Nanobody variants against a Peribacillus DUF2624 domain-containing protein

A lysine on a helix near the N terminus marks the binding site on the DUF2624 domain-containing protein from Peribacillus. It hydrogen-bonds to the backbone of the starting nanobody and also lies against one of its side chains. All structures and outcomes here reflect how a prediction model sees the interface, and none comes from an experiment.

Target sequence: MKFYEMMVNQKINNIKRDELLKIGRQYGVILSPEHAEKIASILNGKNINIFDPQQRQQVIQNIAAIAGKKTALQIESIFNKLT

Starting nanobody: QVQLQESGGGLVQAGGSLRLSCTTSGRNFIVAIMSWFRQAPGEEREFVGAIKHVEDRTDYADSVKGRFTISRDNAKNTFYLQMNSLKTEDTAVYYCAALVLFEDGDDWLEIYWGQGTQVTVSS

Predicted starting complex, target first:
């Protein structure tokens, strides 16, 4: 796994609520504090590889189940910029 | 902080070529996407093209496809916009913009802009 991919995955897998809220404001993602907390829980400590298309799709589906499809698509757009 | 410095702008005749450079500086960051934009007087800033860190994948506006090529030289921390078959319509100030990831901080996914470099294509 390339250094870039390791760094991105590490940041995703250790992301916290407040970081998600900041990123959301920067990229126009509509996130409540409650949704940011739940999304961080999905991501934190899960050893997700967003460069694996299957794992990336599963994460987006999990986000949609918790925070809704609109939010999930916006986050997918951010993942697509990184991958 | 990240700083971007464009260079290589100038006057060129239609049909000619020019290579712009965008040199990055700063500590402990990686450029996830480097984009080029341009702005002619009285017009809105227009996307020209971009290169992703992942596999150096590129994307271009339809108006420049086949004529412009984006590349990078990691040893020099520099990104290039090679502009061929230039037209008077390509006259603009060209900007690089980087989406960066910091290795060691809470801040990531920050966007930084260069100051711009003038390209003038004469007939």
């Amino acid at each position: 796994m390339k250094f870039y991919e390791m760094m991105v995955n590490q940041k995703i897998n250790n992301i916290k609520r407040d970081e998600l809220l900041k990123i959301g404001r920067q990229y126009g993602v509509i996130l409540s504090p409650e949704h940011a907390e739940k999304i961080a829980s999905i991501l934190n400590g899960k050893n997700i590889n967003i460069f694996d298309p299957q794992q990336r799709q599963q994460v987006i589906q999990n986000i949609a189940a918790i925070a809704g499809k609109k939010t999930a698509l916006q986050i997918e757009s951010i993942f697509n910029k990184l991958t | 902080q990240v700083q971007l410095q464009e260079s290589g702008g100038g006057l060129v005749q239609a049909g000619g070529s020019l290579r712009l450079s965008c040199t990055t500086s700063g500590r402990n960051f990686i450029v996830a996407i480097m984009s080029w934009f341009r702005q002619a007087p009285g017009e809105e800033r227009e996307f020209v093209g971009a290169i992703k860190h992942v596999e150096d994948r590129t994307d271009y506006a339809d108006s420049v496809k086949g004529r412009f090529t984006i590349s990078r030289d990691n040893a020099k921390n520099t990104f290039y916009l090679q502009m061929n078959s230039l037209k008077t319509e390509d006259t603009a100030v060209y900007y690089c913009a980087a989406l960066v990831l910091f290795e060691d901080g809470d801040d990531w996914l920050e966007i930084y802009w260069g100051q711009g470099t003038q390209v003038t294509v004469s007939s």

Numbering is sequential along each chain rather than by an antibody scheme, and residues belong to the binder unless marked as the target's. At the start, CDR3 covers that lysine, target K11, along with target M7, I23, Y27 and L82. CDR1 and CDR2 gather around target Y4, and CDR2 also reaches the target's C-terminal end. Each design is made from the running best and compared with it.

The first design replaces E with L at position 103 in CDR3, where the glutamate lies against target F3 and M7. It is far superior by the score and becomes the running best. L103 keeps the contact with target M7 and L101 gains one with target V8, although I30 loses target F3 and M7. Leucine probably suits this nonpolar patch because it avoids the cost of partly burying a charge.

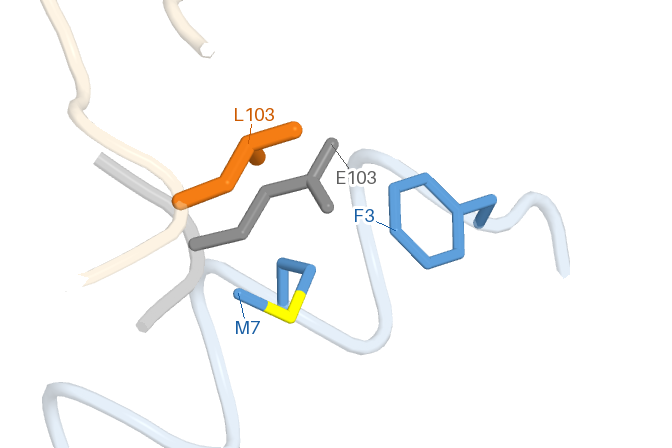
E to L at position 103 beside target F3 and M7, with the old side chain in gray, the new one in orange and target residues in blue. Each close-up shows one of several predicted models, with close polar atoms joined by dashes; only those that persist from model to model count as bonds in the text.

The next design combines I to P at position 30 in CDR1 with L to I at position 109 in CDR3. The old residues touch target Y4 and I23, respectively. By the score the pair is far inferior, and it is dropped. The model cannot place the binder reliably. Proline may distort CDR1, or the branching of isoleucine may fit poorly, but the effects cannot be separated.

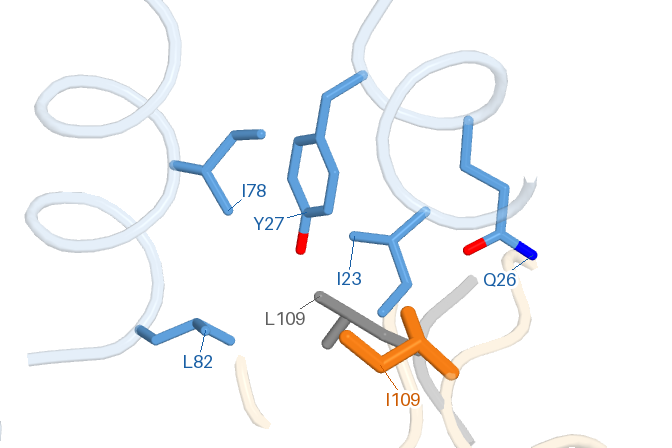
L to I at position 109, with target I23, Y27 and L82.

I to R at position 33 changes a CDR1 residue that rests on target K81. This design is superior by the score, and the replacement is carried forward. R33 meets the same lysine, while L99 loses target Y27. The contacts do not explain the gain, which comes despite the pairing of two positive side chains.

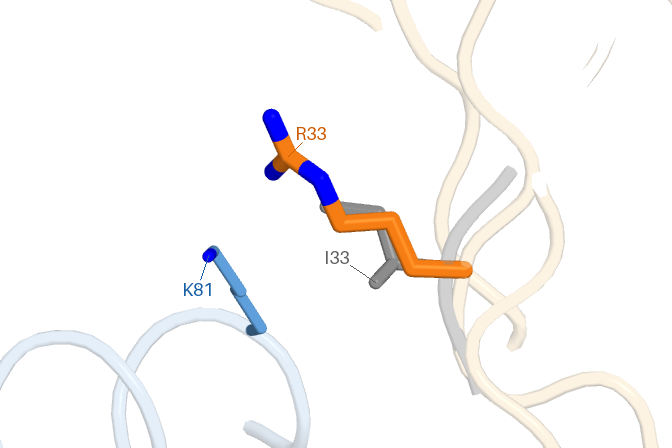
I to R at position 33, with target K81.

R to Y at position 57 in CDR2 is paired with W to K at position 108 in CDR3. R57 hydrogen-bonds to the backbone of target T83, and W108 sits against target K11, I12 and I23. The result is far inferior by the score and is discarded. No dependable arrangement of the complex emerges. Trading a large ring for a positive charge beside target K11 is a plausible cause, although the loss of R57 may contribute.

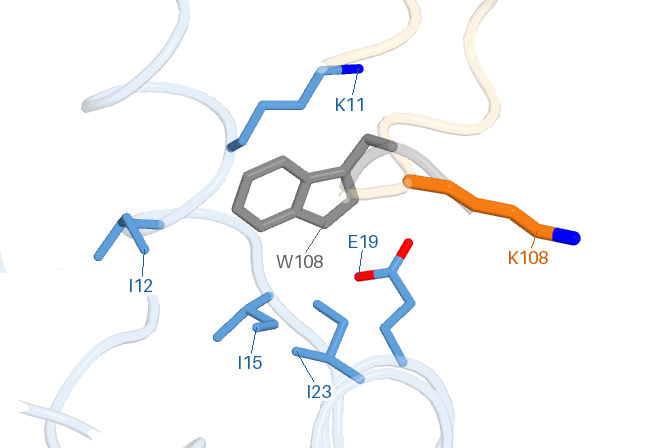
W to K at position 108, overlaid on the earlier design's pose, with target K11, I12 and I23.

Another design joins R to G at position 33, next to target K81, with W to L at position 108, among target K11, I12 and I23. It is far inferior to the running best by the score, and its placement is uncertain. Leucine may be too small to stand in for tryptophan, and glycine may loosen CDR1, so neither alone can be blamed.

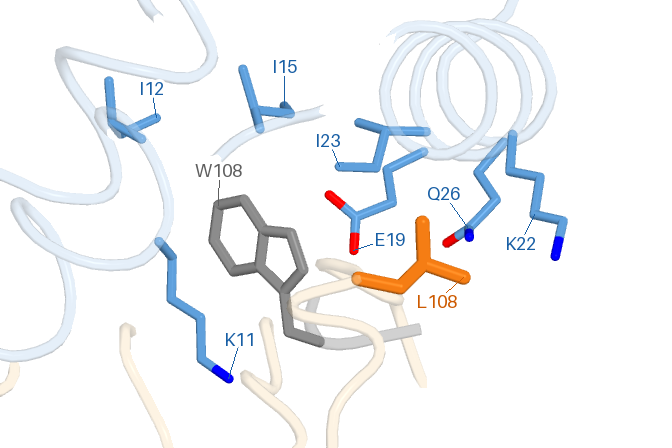
W to L at position 108, overlaid on the earlier design's pose, with target K11, I12 and I23.

In CDR2, H to V at position 53 alters a residue in contact with target Y4. This single replacement proves far inferior by the score, so histidine stays. The model settles on no trustworthy binding mode. One possibility is that valine, which branches close to the backbone, suits the shape of this loop poorly.

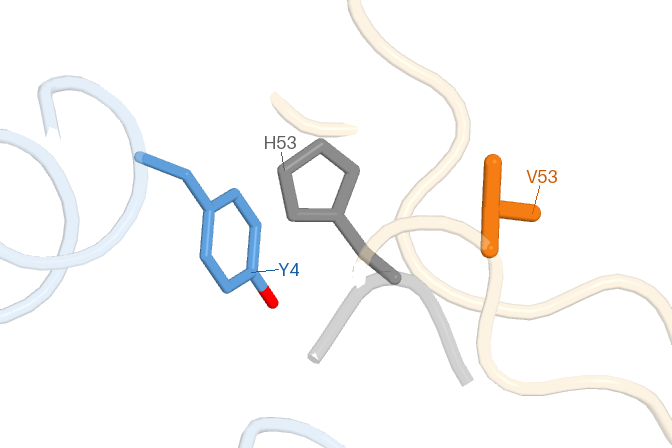
H to V at position 53, with target Y4.

W to Y at position 108 puts a smaller aromatic ring where tryptophan meets target K11, I12 and I23. By the score this design is far inferior, and W108 is retained. Y108 touches target K11 and E19 but neither isoleucine, and a salt bridge gained between E110 and target K22 does not compensate. The broad indole ring probably reaches nonpolar surface that the more polar tyrosine misses.

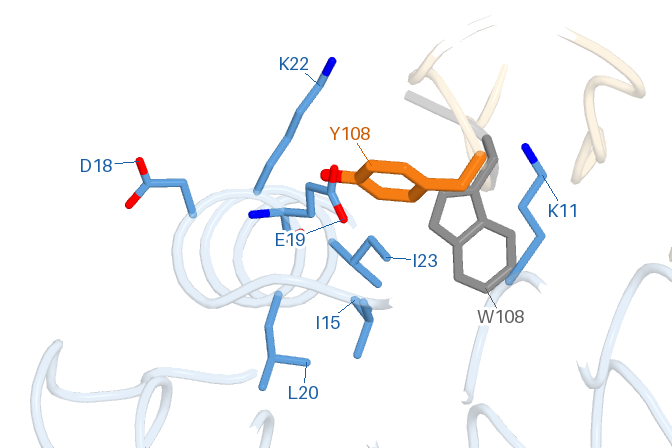
W to Y at position 108, with target K11, E19 and I23.

K to L at position 52 in CDR2 replaces a lysine that hydrogen-bonds to the backbone of target N80. The design is inferior by the score and is set aside. L52 only grazes target N80, K81 and T83. Its side chain cannot donate a hydrogen bond, which likely accounts for the decline.

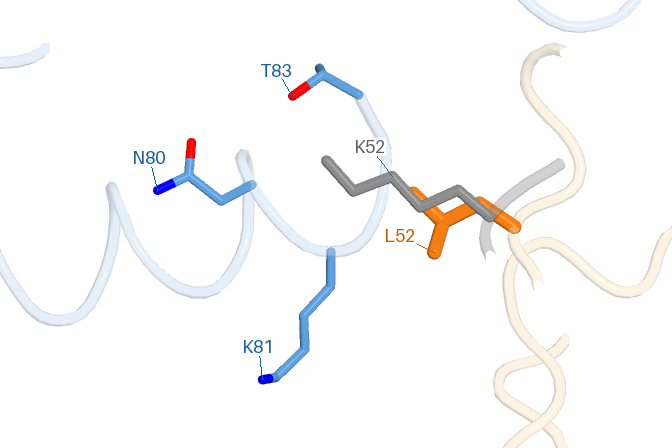
K to L at position 52, with target N80, K81 and T83.

F to N at position 102 changes a CDR3 residue that just brushes target K11. The two designs are about level by the score, and the running best keeps F102. N102 has no consistent contact with the target. Elsewhere, E110 loses a hydrogen bond to target Q26, and D106 no longer sits near the like charge of target E19. The side chain at position 102 appears to contribute little.

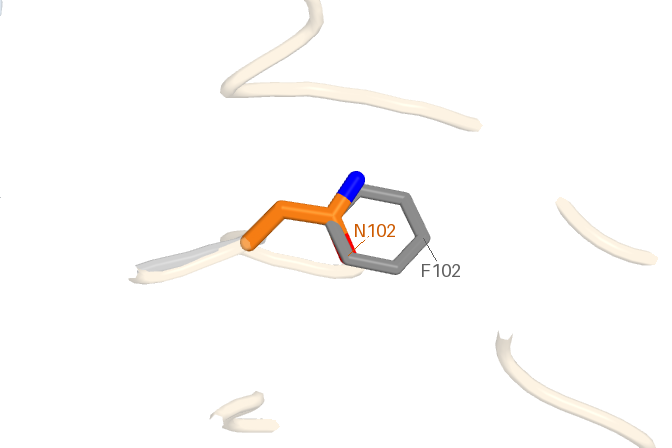
F to N at position 102, with no target residue close enough to be drawn.

R to E at position 33 and K to Q at position 52 are made together, at residues that meet target K81 and the backbone of target N80, respectively. The combination is far inferior by the score and is not kept. Its position on the target is unresolved. The shift toward negative charge may be unfavorable near the target's C terminus, but the share of each replacement is unknown.

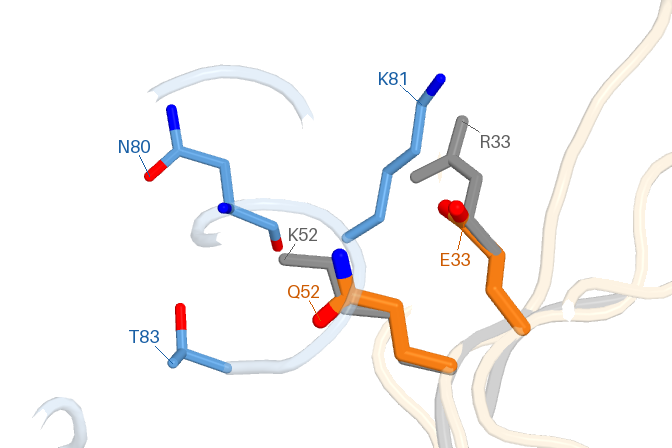
K to Q at position 52 and R to E at position 33, overlaid on the earlier design's pose, with target N80, K81 and T83.

On its own, K to E at position 52 reverses the charge of the residue bonded to the backbone of target N80. This design is far inferior by the score, so K52 remains. The predicted complex is too uncertain to supply contacts. Backbone carbonyls at the end of a helix generally favor a positive neighbor, which could explain why glutamate fares worse here than neutral leucine.

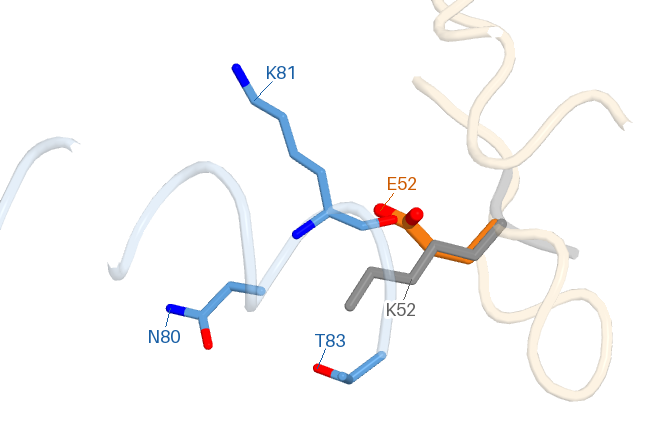
K to E at position 52, overlaid on the earlier design's pose, with target N80, K81 and T83.

L to Y at position 109 enlarges a side chain that touches target L82 in the running best. The outcome is far inferior by the score, and leucine is kept. Y109 contacts target I23 and L82 and makes a backbone hydrogen bond to target Q26, while L101 shifts from target V8 to M7 and E110 loses its bond to target Q26. The contacts do not clearly explain so large a drop, though the ring may displace its neighbors.

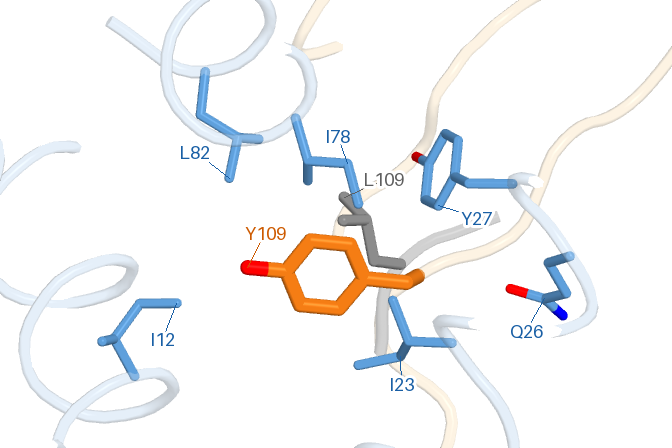
L to Y at position 109, with target I23, Q26 and L82.

Further along CDR3, I to E at position 111 replaces a nonpolar residue lying on target Y27. By the score the design is superior, and it becomes the running best. E111 makes only glancing contact with target Q26 and Y27, so no new interaction accounts for the gain. The position may be exposed enough to favor a well-solvated side chain.

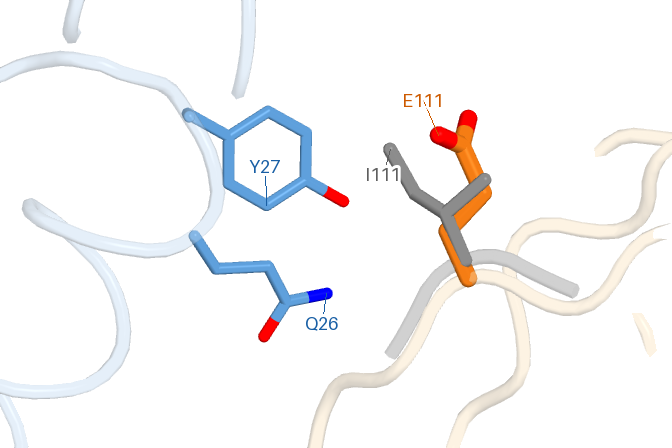
I to E at position 111, with target Q26 and Y27.

R to P at position 33 changes the CDR1 residue beside target K81. This design is far inferior by the score, and arginine stays. P33 still touches that lysine, while V54 moves from target T83 to F51. Proline restricts the backbone and lacks an amide hydrogen, so it may disturb the structure supporting CDR1 and CDR2.

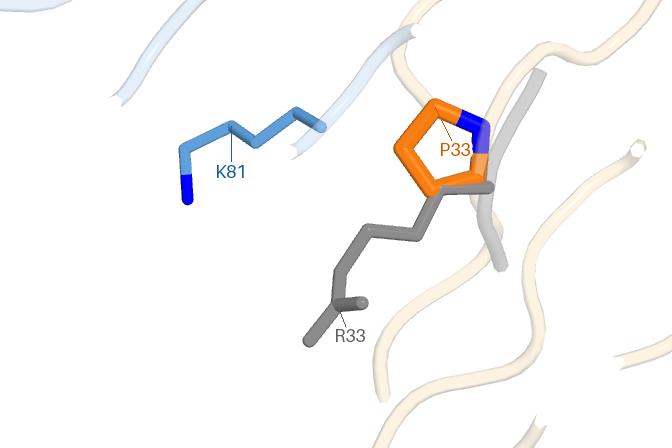
R to P at position 33, with target K81.

V to Y at position 54 in CDR2 accompanies E to K at position 110 in CDR3. V54 contacts target Y4 and T83, whereas E110 only skims target Q26. The pair is superior by the score, and both are carried forward. Y54 spreads across target E5, F51 and T83, and K110 remains peripheral. F102 and L103 gain backbone hydrogen bonds to target K11, while D107 loses its salt bridge with target K22 and L101 loses target Y4. The wider reach of tyrosine may help, but neither replacement is tested alone.

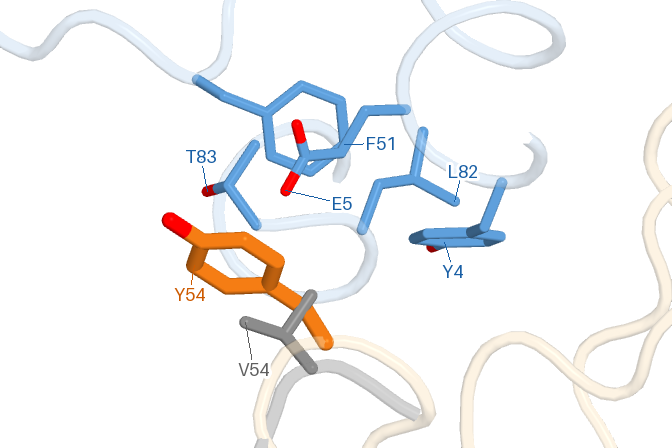
V to Y at position 54, with target Y4, E5, F51 and T83.

L to F at position 99 in CDR3 introduces a ring where leucine rests against target K81. The design is inferior by the score and is not adopted. F99 touches target Y27, I78, K81 and L82, and L109 and K110 gain backbone hydrogen bonds to target Y27. These additions leave the decline unexplained, although the ring may crowd the space.

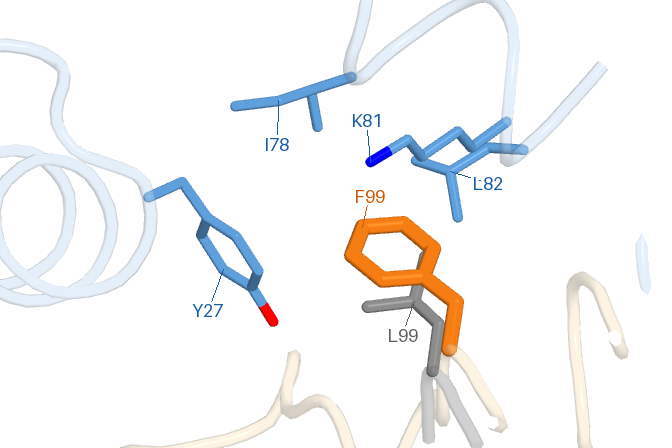
L to F at position 99, with target Y27, I78, K81 and L82.

H to S at position 53 shortens the side chain lying against target Y4. By the score the design is essentially unchanged, and the running best stands. S53 maintains that contact, while I30 gains target M7 and D107 gains target K22. The histidine ring thus seems dispensable. Valine's earlier result, obtained in a somewhat different background, may reflect its branching or lack of polarity.

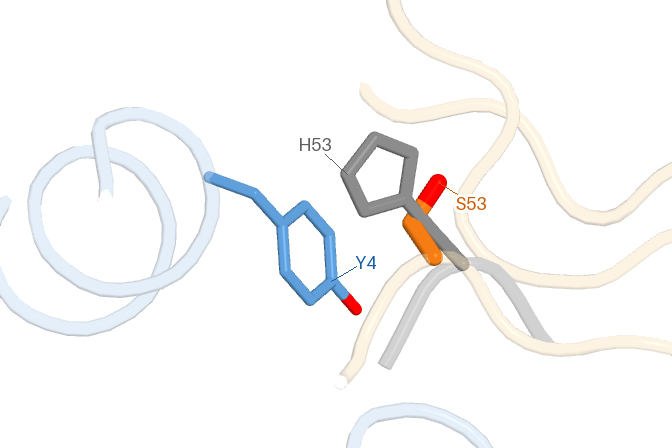
H to S at position 53, with target Y4.

The best design overall carries I to R at position 33, V to Y at position 54, E to L at position 103, E to K at position 110 and I to E at position 111. It is far superior to the start by the score, and its interface is predicted with confidence.

Its sequence is: QVQLQESGGGLVQAGGSLRLSCTTSGRNFIVARMSWFRQAPGEEREFVGAIKHYEDRTDYADSVKGRFTISRDNAKNTFYLQMNSLKTEDTAVYYCAALVLFLDGDDWLKEYWGQGTQVTVSS

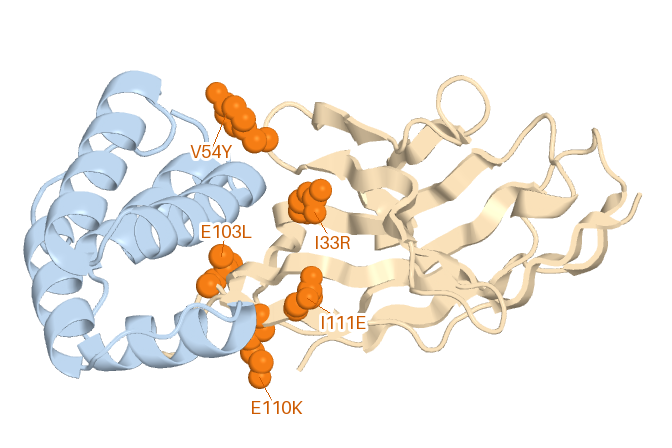
The whole final complex, with the target in pale blue, the binder in pale orange and the side chains that differ from the start as orange spheres.

Against this target, the predictions favor a CDR3 with well-fitted nonpolar side chains: tryptophan at position 108 against target K11 and I23, leucine at position 109 against target I23 and L82, and leucine at position 103 on target F3 and M7. In the best model, L101 also covers target V8, and the backbone at positions 102 and 103 hydrogen-bonds to target K11. Near the target's C terminus, the preferred residues are lysine at position 52, bonded to the backbone of target N80, and arginine at position 33. Histidine and serine both serve at position 53 beside target Y4. At the margins, position 102 tolerates asparagine and position 111 favors glutamate over isoleucine, while Y54 and K110 are supported only as a pair.

The predictions disfavor shrinking W108, placing aromatic rings at positions 99 or 109, removing or reversing the charge at position 52, and using proline at position 33 or valine at position 53. Added contacts alone do not ensure stronger predicted binding, which appears to depend more on matching the size and polarity of each side chain to its part of the site.